The target is thioredoxin from the Terrabacteria group.

Target sequence: MVFSVSSISEKDFKQEVLASPVPVLVHFWAPWCGLCRFIDPLLLAFQAEWAGQVKLIGINADENLKLANTYRLTNLPTLLFFENGRVSHRLDGFKGRDDLRRLLENLMTERISA

Starting minibinder sequence: DPELAEKRRQVRWFARHARLMLAKVRELQRSLREGDPGDTPEDRAEKRFMLRIAIRVYRRNRRLAAEARREVAALLA

Predicted starting complex, target first:
Amino acid sequence: MVFSVSSISEKDFKQEVLASPVPVLVHFWAPWCGLCRFIDPLLLAFQAEWAGQVKLIGINADENLKLANTYRLTNLPTLLFFENGRVSHRLDGFKGRDDLRRLLENLMTERISA
Amino acid sequence: DPELAEKRRQVRWFARHARLMLAKVRELQRSLREGDPGDTPEDRAEKRFMLRIAIRVYRRNRRLAAEARREVAALLA
């Protein structure tokens, strides 16, 4: 069960991600990708912690190949942090939940401290 | 032992998904080799793109499974 299992088309992506008034963490995943779904509890906790300040959206890359290609994904999971309609951070290649937790904490600490 | 139980769950999890990933890789390889009715050149290009990702995900999953198995062994030693 993945909380971010919405199938967002390219049409919805513009309105939900690019035009978002708050930053958006976009989670590219696929049903056959074990690590993609293994990190769901961490992403749910992040969403709860930053509710109202950051929006979390999942995209099934296996069903949205053009979007995955547009952002030049090379691996899954890939997390893209969007601010004002642009990618400001790309998180891929992390080894597990602990590594991702650290990366997300650093990302948000930089924003708060800035 | 909660730590051992968690690591055993990880072994089963990544093993299951390794099979799913291999199946996806083989599906894409078959489709590109034999062709599917209605596929355009763009459709095939997208399949080649996804095949590259699927192979990387498969390899990463195999490494994670191997790490989890080693951790189980270490906890049982």
């Amino acid at each position: 069960m993945v909380f971010s299992v919405s199938s967002i088309s390219e049409k919805d992506f513009k309105q939900e991600v690019l035009a978002s008034p708050v930053p958006v963490l976009v989670h590219f995943w696929a049903p056959w990708c074990g690590l993609c779904r293994f990190i769901d509890p961490l992403l749910l906790a992040f969403q709860a912690e930053w509710a109202g300040q950051v929006k979390l959206i999942g995209i099934n890359a296996d069903e949205n190949l053009k979007l995955a290609n547009t952002y030049r994904l090379t691996n899954l999971p890939t997390l893209l942090f969007f601010e004002n309609g642009r990618v400001s951070h790309r998180l891929d290649g992390f080894k597990g939940r602990d590594d991702l937790r650290r990366l997300l904490e650093n990302l948000m600490t930089e924003r708060i401290s800035a | 032992d909660p730590e051992l139980a968690e690591k055993r769950r990880q072994v089963r999890w990544f093993a299951r998904h390794a099979r799913l990933m291999l199946a996806k890789v083989r599906e894409l390889q078959r489709s590109l080799r034999e062709g599917d009715p209605g596929d355009t050149p763009e459709d095939r290009a997208e399949k080649r793109f996804m095949l590259r990702i699927a192979i990387r995900v498969y390899r990463r999953n195999r490494r994670l499974a191997a790490e989890a198995r080693r951790e189980v062994a270490a906890l049982l030693a």

Every structure and outcome below was predicted by computer, and none was measured in an experiment.

## Step 1: H17I

In the starting design, His17 on the binder's first helix lay against target Gly34. Replacing it with isoleucine was strongly disfavored by the calculation. The variant could not be placed reliably on the target, so no new contacts could be read. A side chain that branches next to its own backbone may fit poorly over the shallow surface of a glycine.

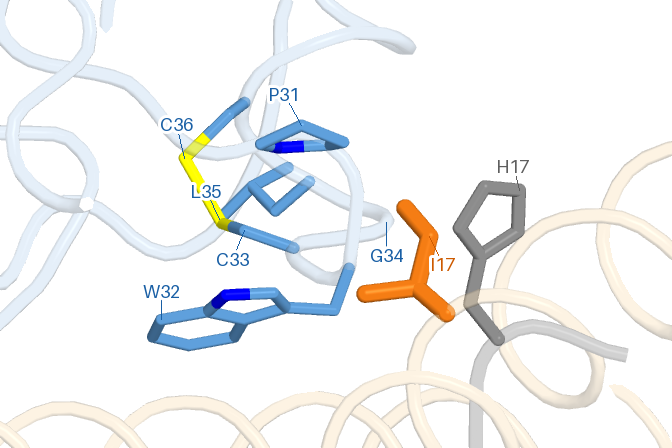
H17I laid onto the earlier design's pose, with the old side chain in gray, the new one in orange and target residues Pro31 to Cys36 in blue. These views use one predicted model apiece and draw its polar contacts as dashes; only those that persist from model to model count as bonds in the text.

## Step 2: F49L

Leucine replaced Phe49 on the binder's second helix, where the ring touched target Ala68, Asn69 and Leu73. The prediction was essentially unchanged, and the start remained the running best. Leu49 reached only target Asn69, while binder Lys24 added contact with target Asp62. A smaller hydrophobic group apparently sufficed here.

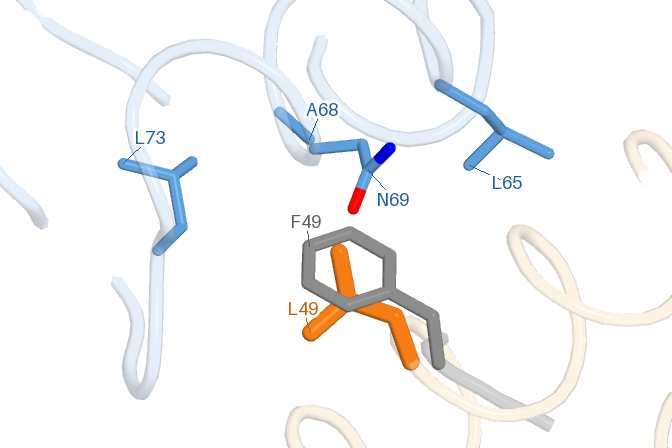
F49L beside target Leu65, Ala68, Asn69 and Leu73.

## Step 3: F14M+R60H

Two binder residues changed together: Phe14, which touched target Phe38, and Arg60, which met target Leu35 and Gly93 and hydrogen-bonded to the backbone of Leu76 and Phe94. The pair came out level with the running best and was not kept. Met14 leaned on target Leu35, which binder Leu64 no longer reached, and His60 only grazed the target. Either the arginine's hydrogen bonds mattered little, or the edits offset each other.

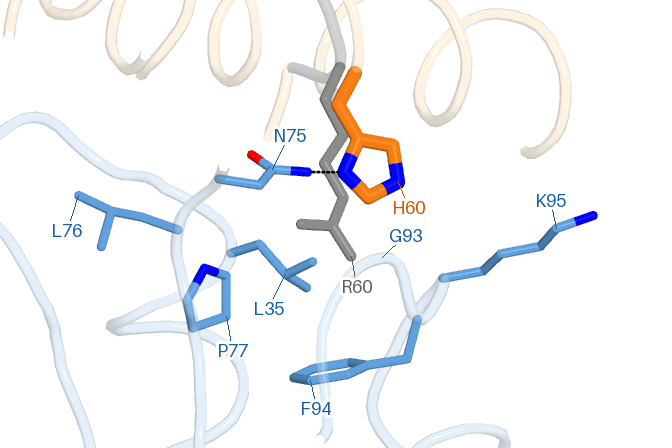
R60H among target Leu35, Asn75, Leu76, Gly93 and Phe94.

## Step 4: F49D

Binder Phe49, resting on target Ala68, Asn69 and Leu73, was next changed to aspartate. This variant came out behind in the prediction. Asp49 merely brushed target Asn69, and binder Leu64 lost touch with target Leu35. Since leucine had been tolerated, the likely problem was a short, charged group where a nonpolar one had covered the surface.

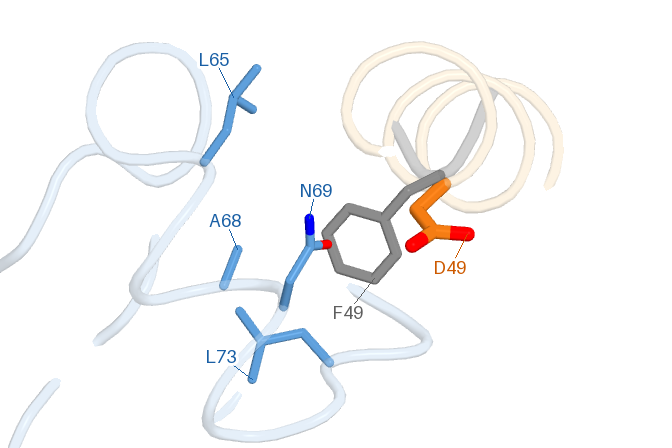
F49D with target Leu65, Ala68, Asn69 and Leu73.

## Step 5: E46D

Glu46, on the binder's second helix and touching target Leu65, was shortened to aspartate. The calculation favored the edit, which entered the running best. Asp46 retained both the negative charge and the contact with target Leu65, so the contacts did not explain the gain. Possibly the shorter side chain had less freedom to lose at the interface.

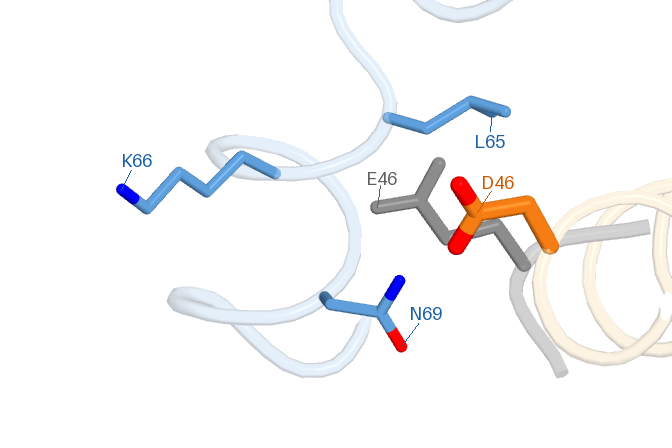
E46D near target Leu65, Lys66 and Asn69.

## Step 6: V57W

Tryptophan replaced Val57, which sat on the binder's second helix among target Trp32, Cys33, Asn75 and Leu76. The edit was expected to hurt badly. No trustworthy arrangement of the complex emerged. With target residues already close around the valine, there was probably no room for a bulky indole ring.

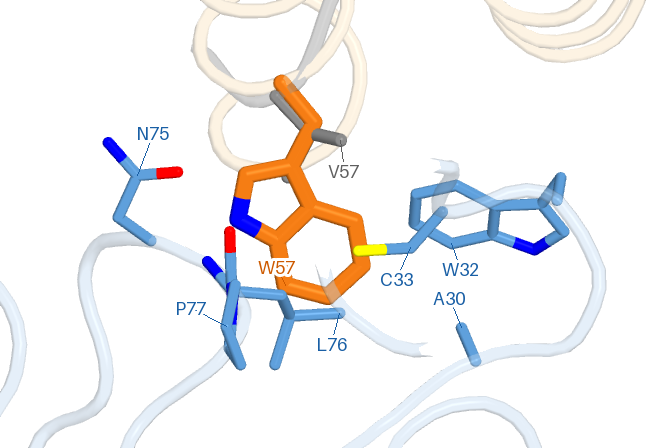
V57W superimposed on the earlier design's pose, with target Trp32, Cys33, Asn75 and Leu76.

## Step 7: M21N

Met21 on the binder's first helix, in contact with target Trp32 and Cys33, became asparagine. The variant came out ahead in the prediction and took over as the running best. Asn21 touched only target Trp32, but binder His17 now reached target Trp32 and Cys33, and binder Phe14 reached target Gly34. Binder Arg60 lost its hydrogen bond to the backbone of target Phe94. Removing the long methionine may have let the helix settle closer.

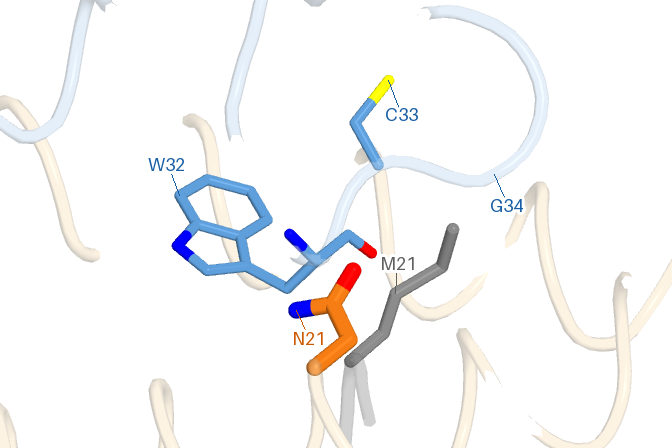
M21N beside target Trp32, Cys33 and Gly34.

## Step 8: W13L+R60Q

Before these edits, binder Trp13 touched target Gly34 and Arg37 and hydrogen-bonded to the glycine's backbone. Binder Arg60 touched target Leu35 and bonded to the backbone of target Leu76. The pair was favored by the calculation, and both edits were carried forward. Leu13 lay against target Arg37 and Phe38, Gln60 preserved the arginine's contacts, and binder Phe14 gained target Leu35. Better nonpolar packing along the first helix may have contributed, but neither edit was tested alone, so the credit cannot be assigned.

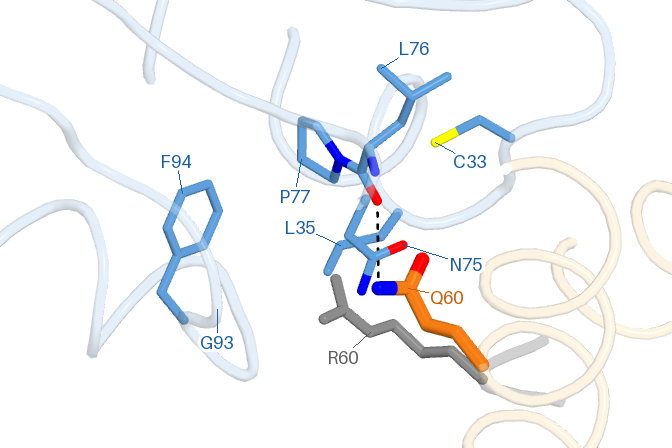
R60Q with target Leu35, Leu76, Pro77 and Phe94.

## Step 9: M50S

Serine took the place of Met50, which extended from the binder's second helix to target Trp32, Ala61 and Leu65. The design fell far behind in the prediction, and its position on the target became uncertain. A small, polar serine presumably could not fill the hydrophobic space between those residues.

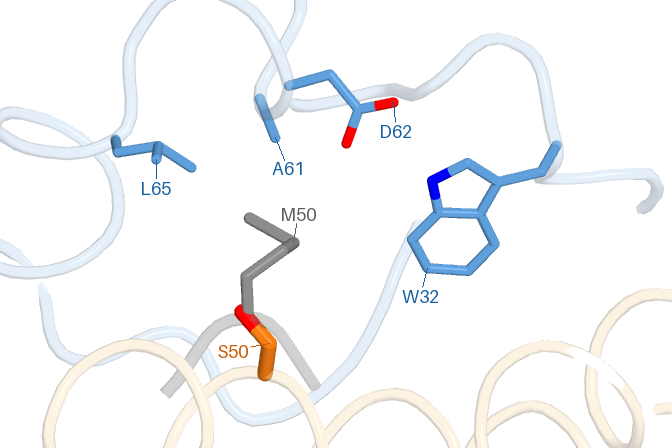
M50S near target Trp32, Ala61, Asp62 and Leu65.

## Step 10: R56N

Binder Arg56, which lay along target Thr74 and hydrogen-bonded to its backbone, was changed to asparagine. The calculation showed no clear preference, so arginine stayed. Asn56 kept the hydrogen bond without the packing, suggesting that the arginine's length and charge added little.

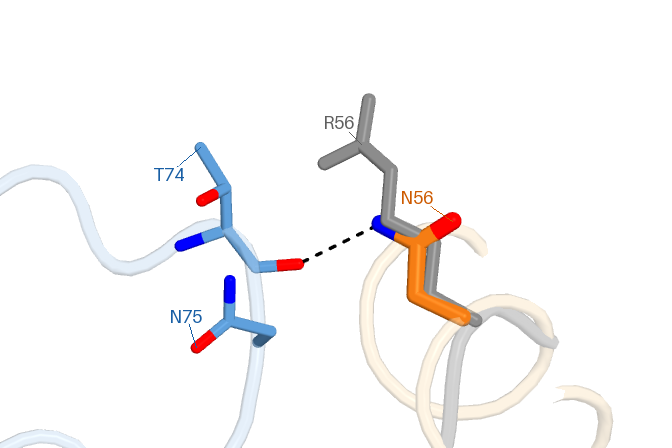
R56N next to target Thr74 and Asn75.

## Step 11: N21I

Isoleucine was tried in place of binder Asn21, a neighbor of target Trp32. The result was about even, leaving the running best as it was. Ile21 still touched that tryptophan. Binder Phe14 and Lys24 lost their packing with target Leu35 and Asp62, respectively, and binder Asn61 lost a hydrogen bond to the backbone of target Trp32. The earlier gain at position 21 thus seemed not to require a polar amide.

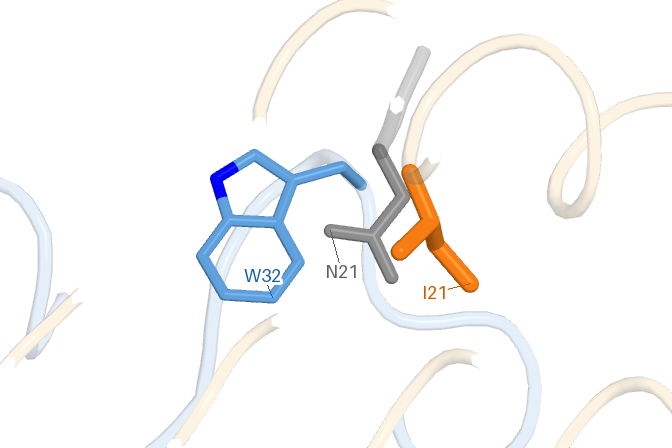
N21I beside target Trp32.

## Step 12: F14V

Binder Phe14, by now spanning target Gly34, Leu35 and Phe38, was replaced with valine. The calculation disfavored this edit. Val14 held on to target Phe38 alone, and the salt bridge between binder Glu6 and target Arg97 disappeared. Valine is hydrophobic, but it was probably too short to cover this patch.

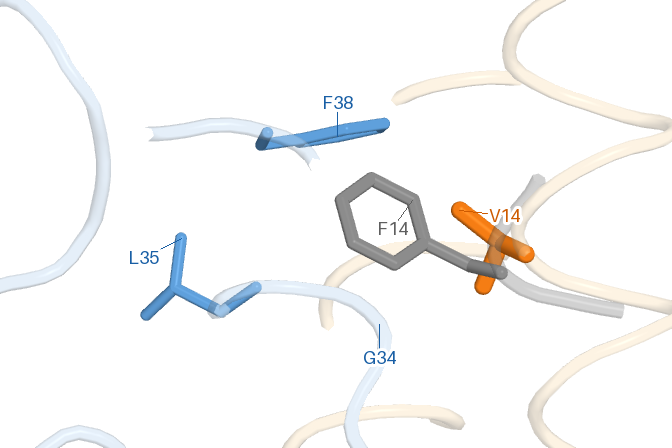
F14V with target Gly34, Leu35 and Phe38.

## Step 13: N21V+I53T

These edits changed binder Asn21, next to target Trp32, and binder Ile53, which lay along the target loop from Leu73 to Leu76. Together they were expected neither to help nor to hurt, and they were not kept. Val21 still met target Trp32, while Thr53 touched target Thr74 and Leu76 and hydrogen-bonded to the backbone of Leu73. Binder His17 gained a hydrogen bond to the backbone of target Pro31, and binder Phe49 reached target Arg72 and Thr74. Threonine branches like isoleucine, and its hydroxyl may have made up for lost packing, though it was not tested alone.

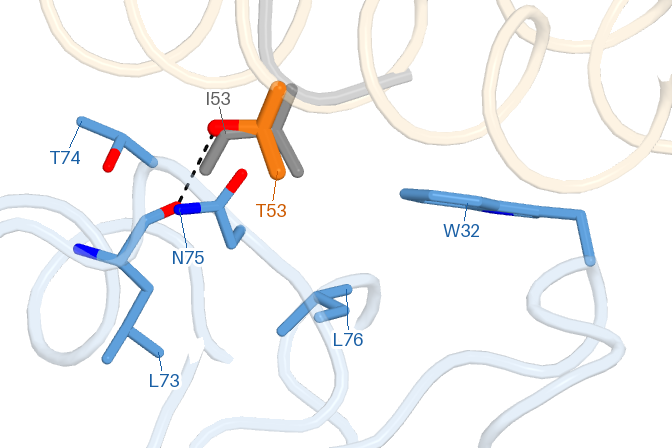
I53T with target Trp32 and Leu73 to Leu76.

## Step 14: I53E

Binder Ile53, against the same target loop, was then changed to glutamate. The prediction put this variant far behind the running best and gave no dependable structure of the complex. Given the result with threonine, some polarity seemed acceptable here. The likelier difficulty was burying a longer, charged side chain, which is costly to strip of water.

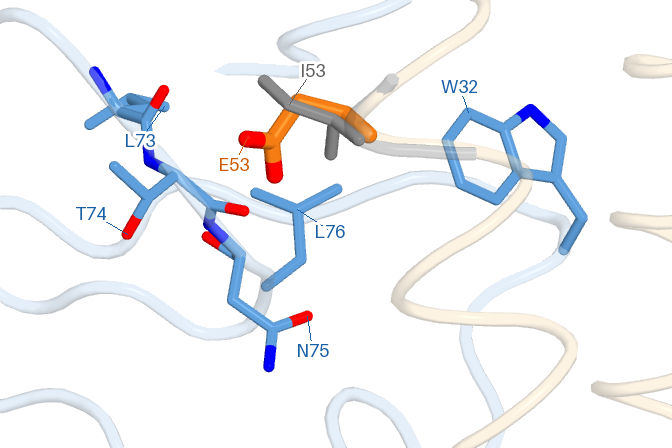
I53E laid onto the earlier design's pose, with target Trp32 and Leu73 to Leu76.

## Step 15: N21A

Binder Asn21, touching target Trp32, was trimmed to alanine. This made no appreciable difference to the calculation, and asparagine was retained. Even Ala21 reached the tryptophan. Across the variants at this position, being shorter than methionine appeared to matter more than any particular chemistry.

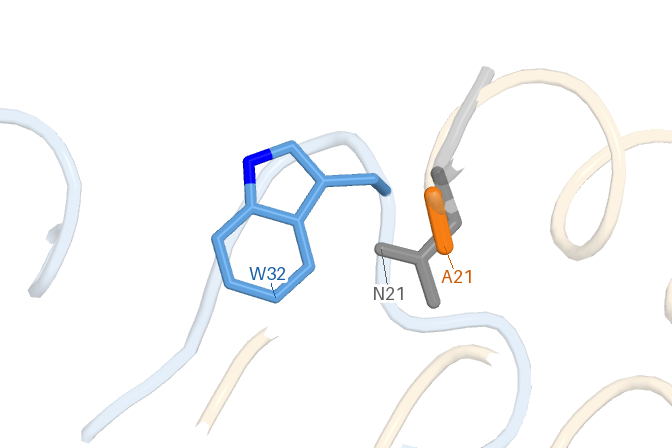
N21A next to target Trp32.

## Step 16: F14Y

Tyrosine replaced binder Phe14 over target Gly34, Leu35 and Phe38. The two designs were roughly tied in the prediction, so phenylalanine stayed. Tyr14 covered the same residues, and binder Glu42 formed a salt bridge with target Lys66. The ring likely did the same job with or without a hydroxyl.

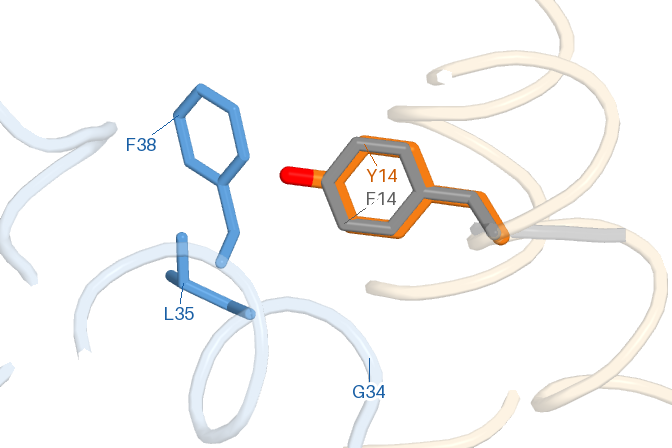
F14Y beside target Gly34, Leu35 and Phe38.

## Step 17: Q10K

Gln10, on the binder's first helix and against target Phe38, became lysine. The edit was neutral in the calculation and was not adopted. Lys10 touched the same ring, probably through the hydrocarbon stem that both side chains have.

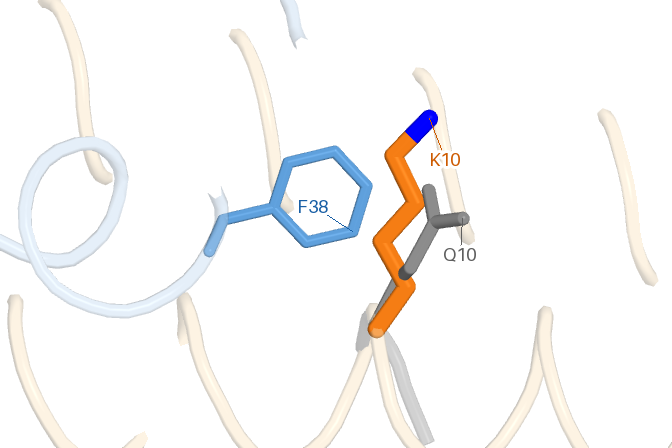
Q10K near target Phe38.

## The resulting design

The overall best was the design from step 8, carrying W13L+M21N+E46D+R60Q. It came out far ahead of the start, and its interface was predicted with confidence.

Final sequence: DPELAEKRRQVRLFARHARLNLAKVRELQRSLREGDPGDTPEDRADKRFMLRIAIRVYRQNRRLAAEARREVAALLA

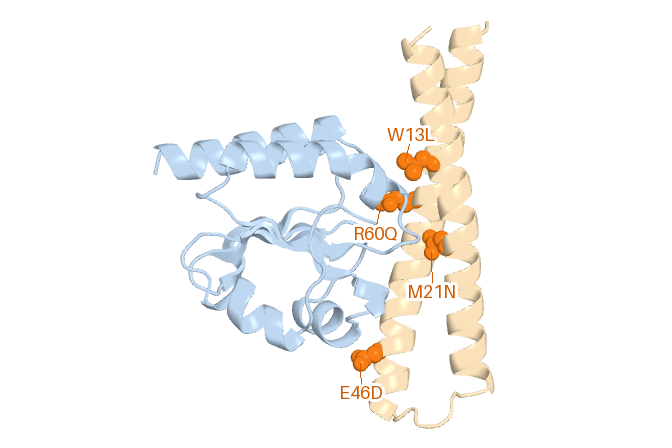
The whole final complex, with the target in pale blue, the binder in pale orange and the side chains that differ from the start as orange spheres.

The predictions favored a binder whose two helices surrounded target Trp32 and covered the neighboring loop from Leu73 to Leu76. On the binder's second helix, that meant a long hydrophobic residue at 50, an uncharged, branched one at 53 and a compact hydrophobic one at 57. On its first helix, they favored keeping His17 over target Gly34, and a side chain at 14 large enough to reach across target Leu35 and Phe38. The case for His17, Met50 and Val57 rested on a single substitution each.

Around this core, the calculation preferred a hydrophobic residue at binder position 49, aspartate over glutamate at 46, something shorter than methionine at 21, and Leu13 with Gln60 as a pair. Binder positions 10 and 56 accepted the polar alternatives tried. The changes predicted to hurt, and so to be avoided, were negative charge at 49 or 53, great bulk at 57, short side chains at 14 or 50, and isoleucine at 17.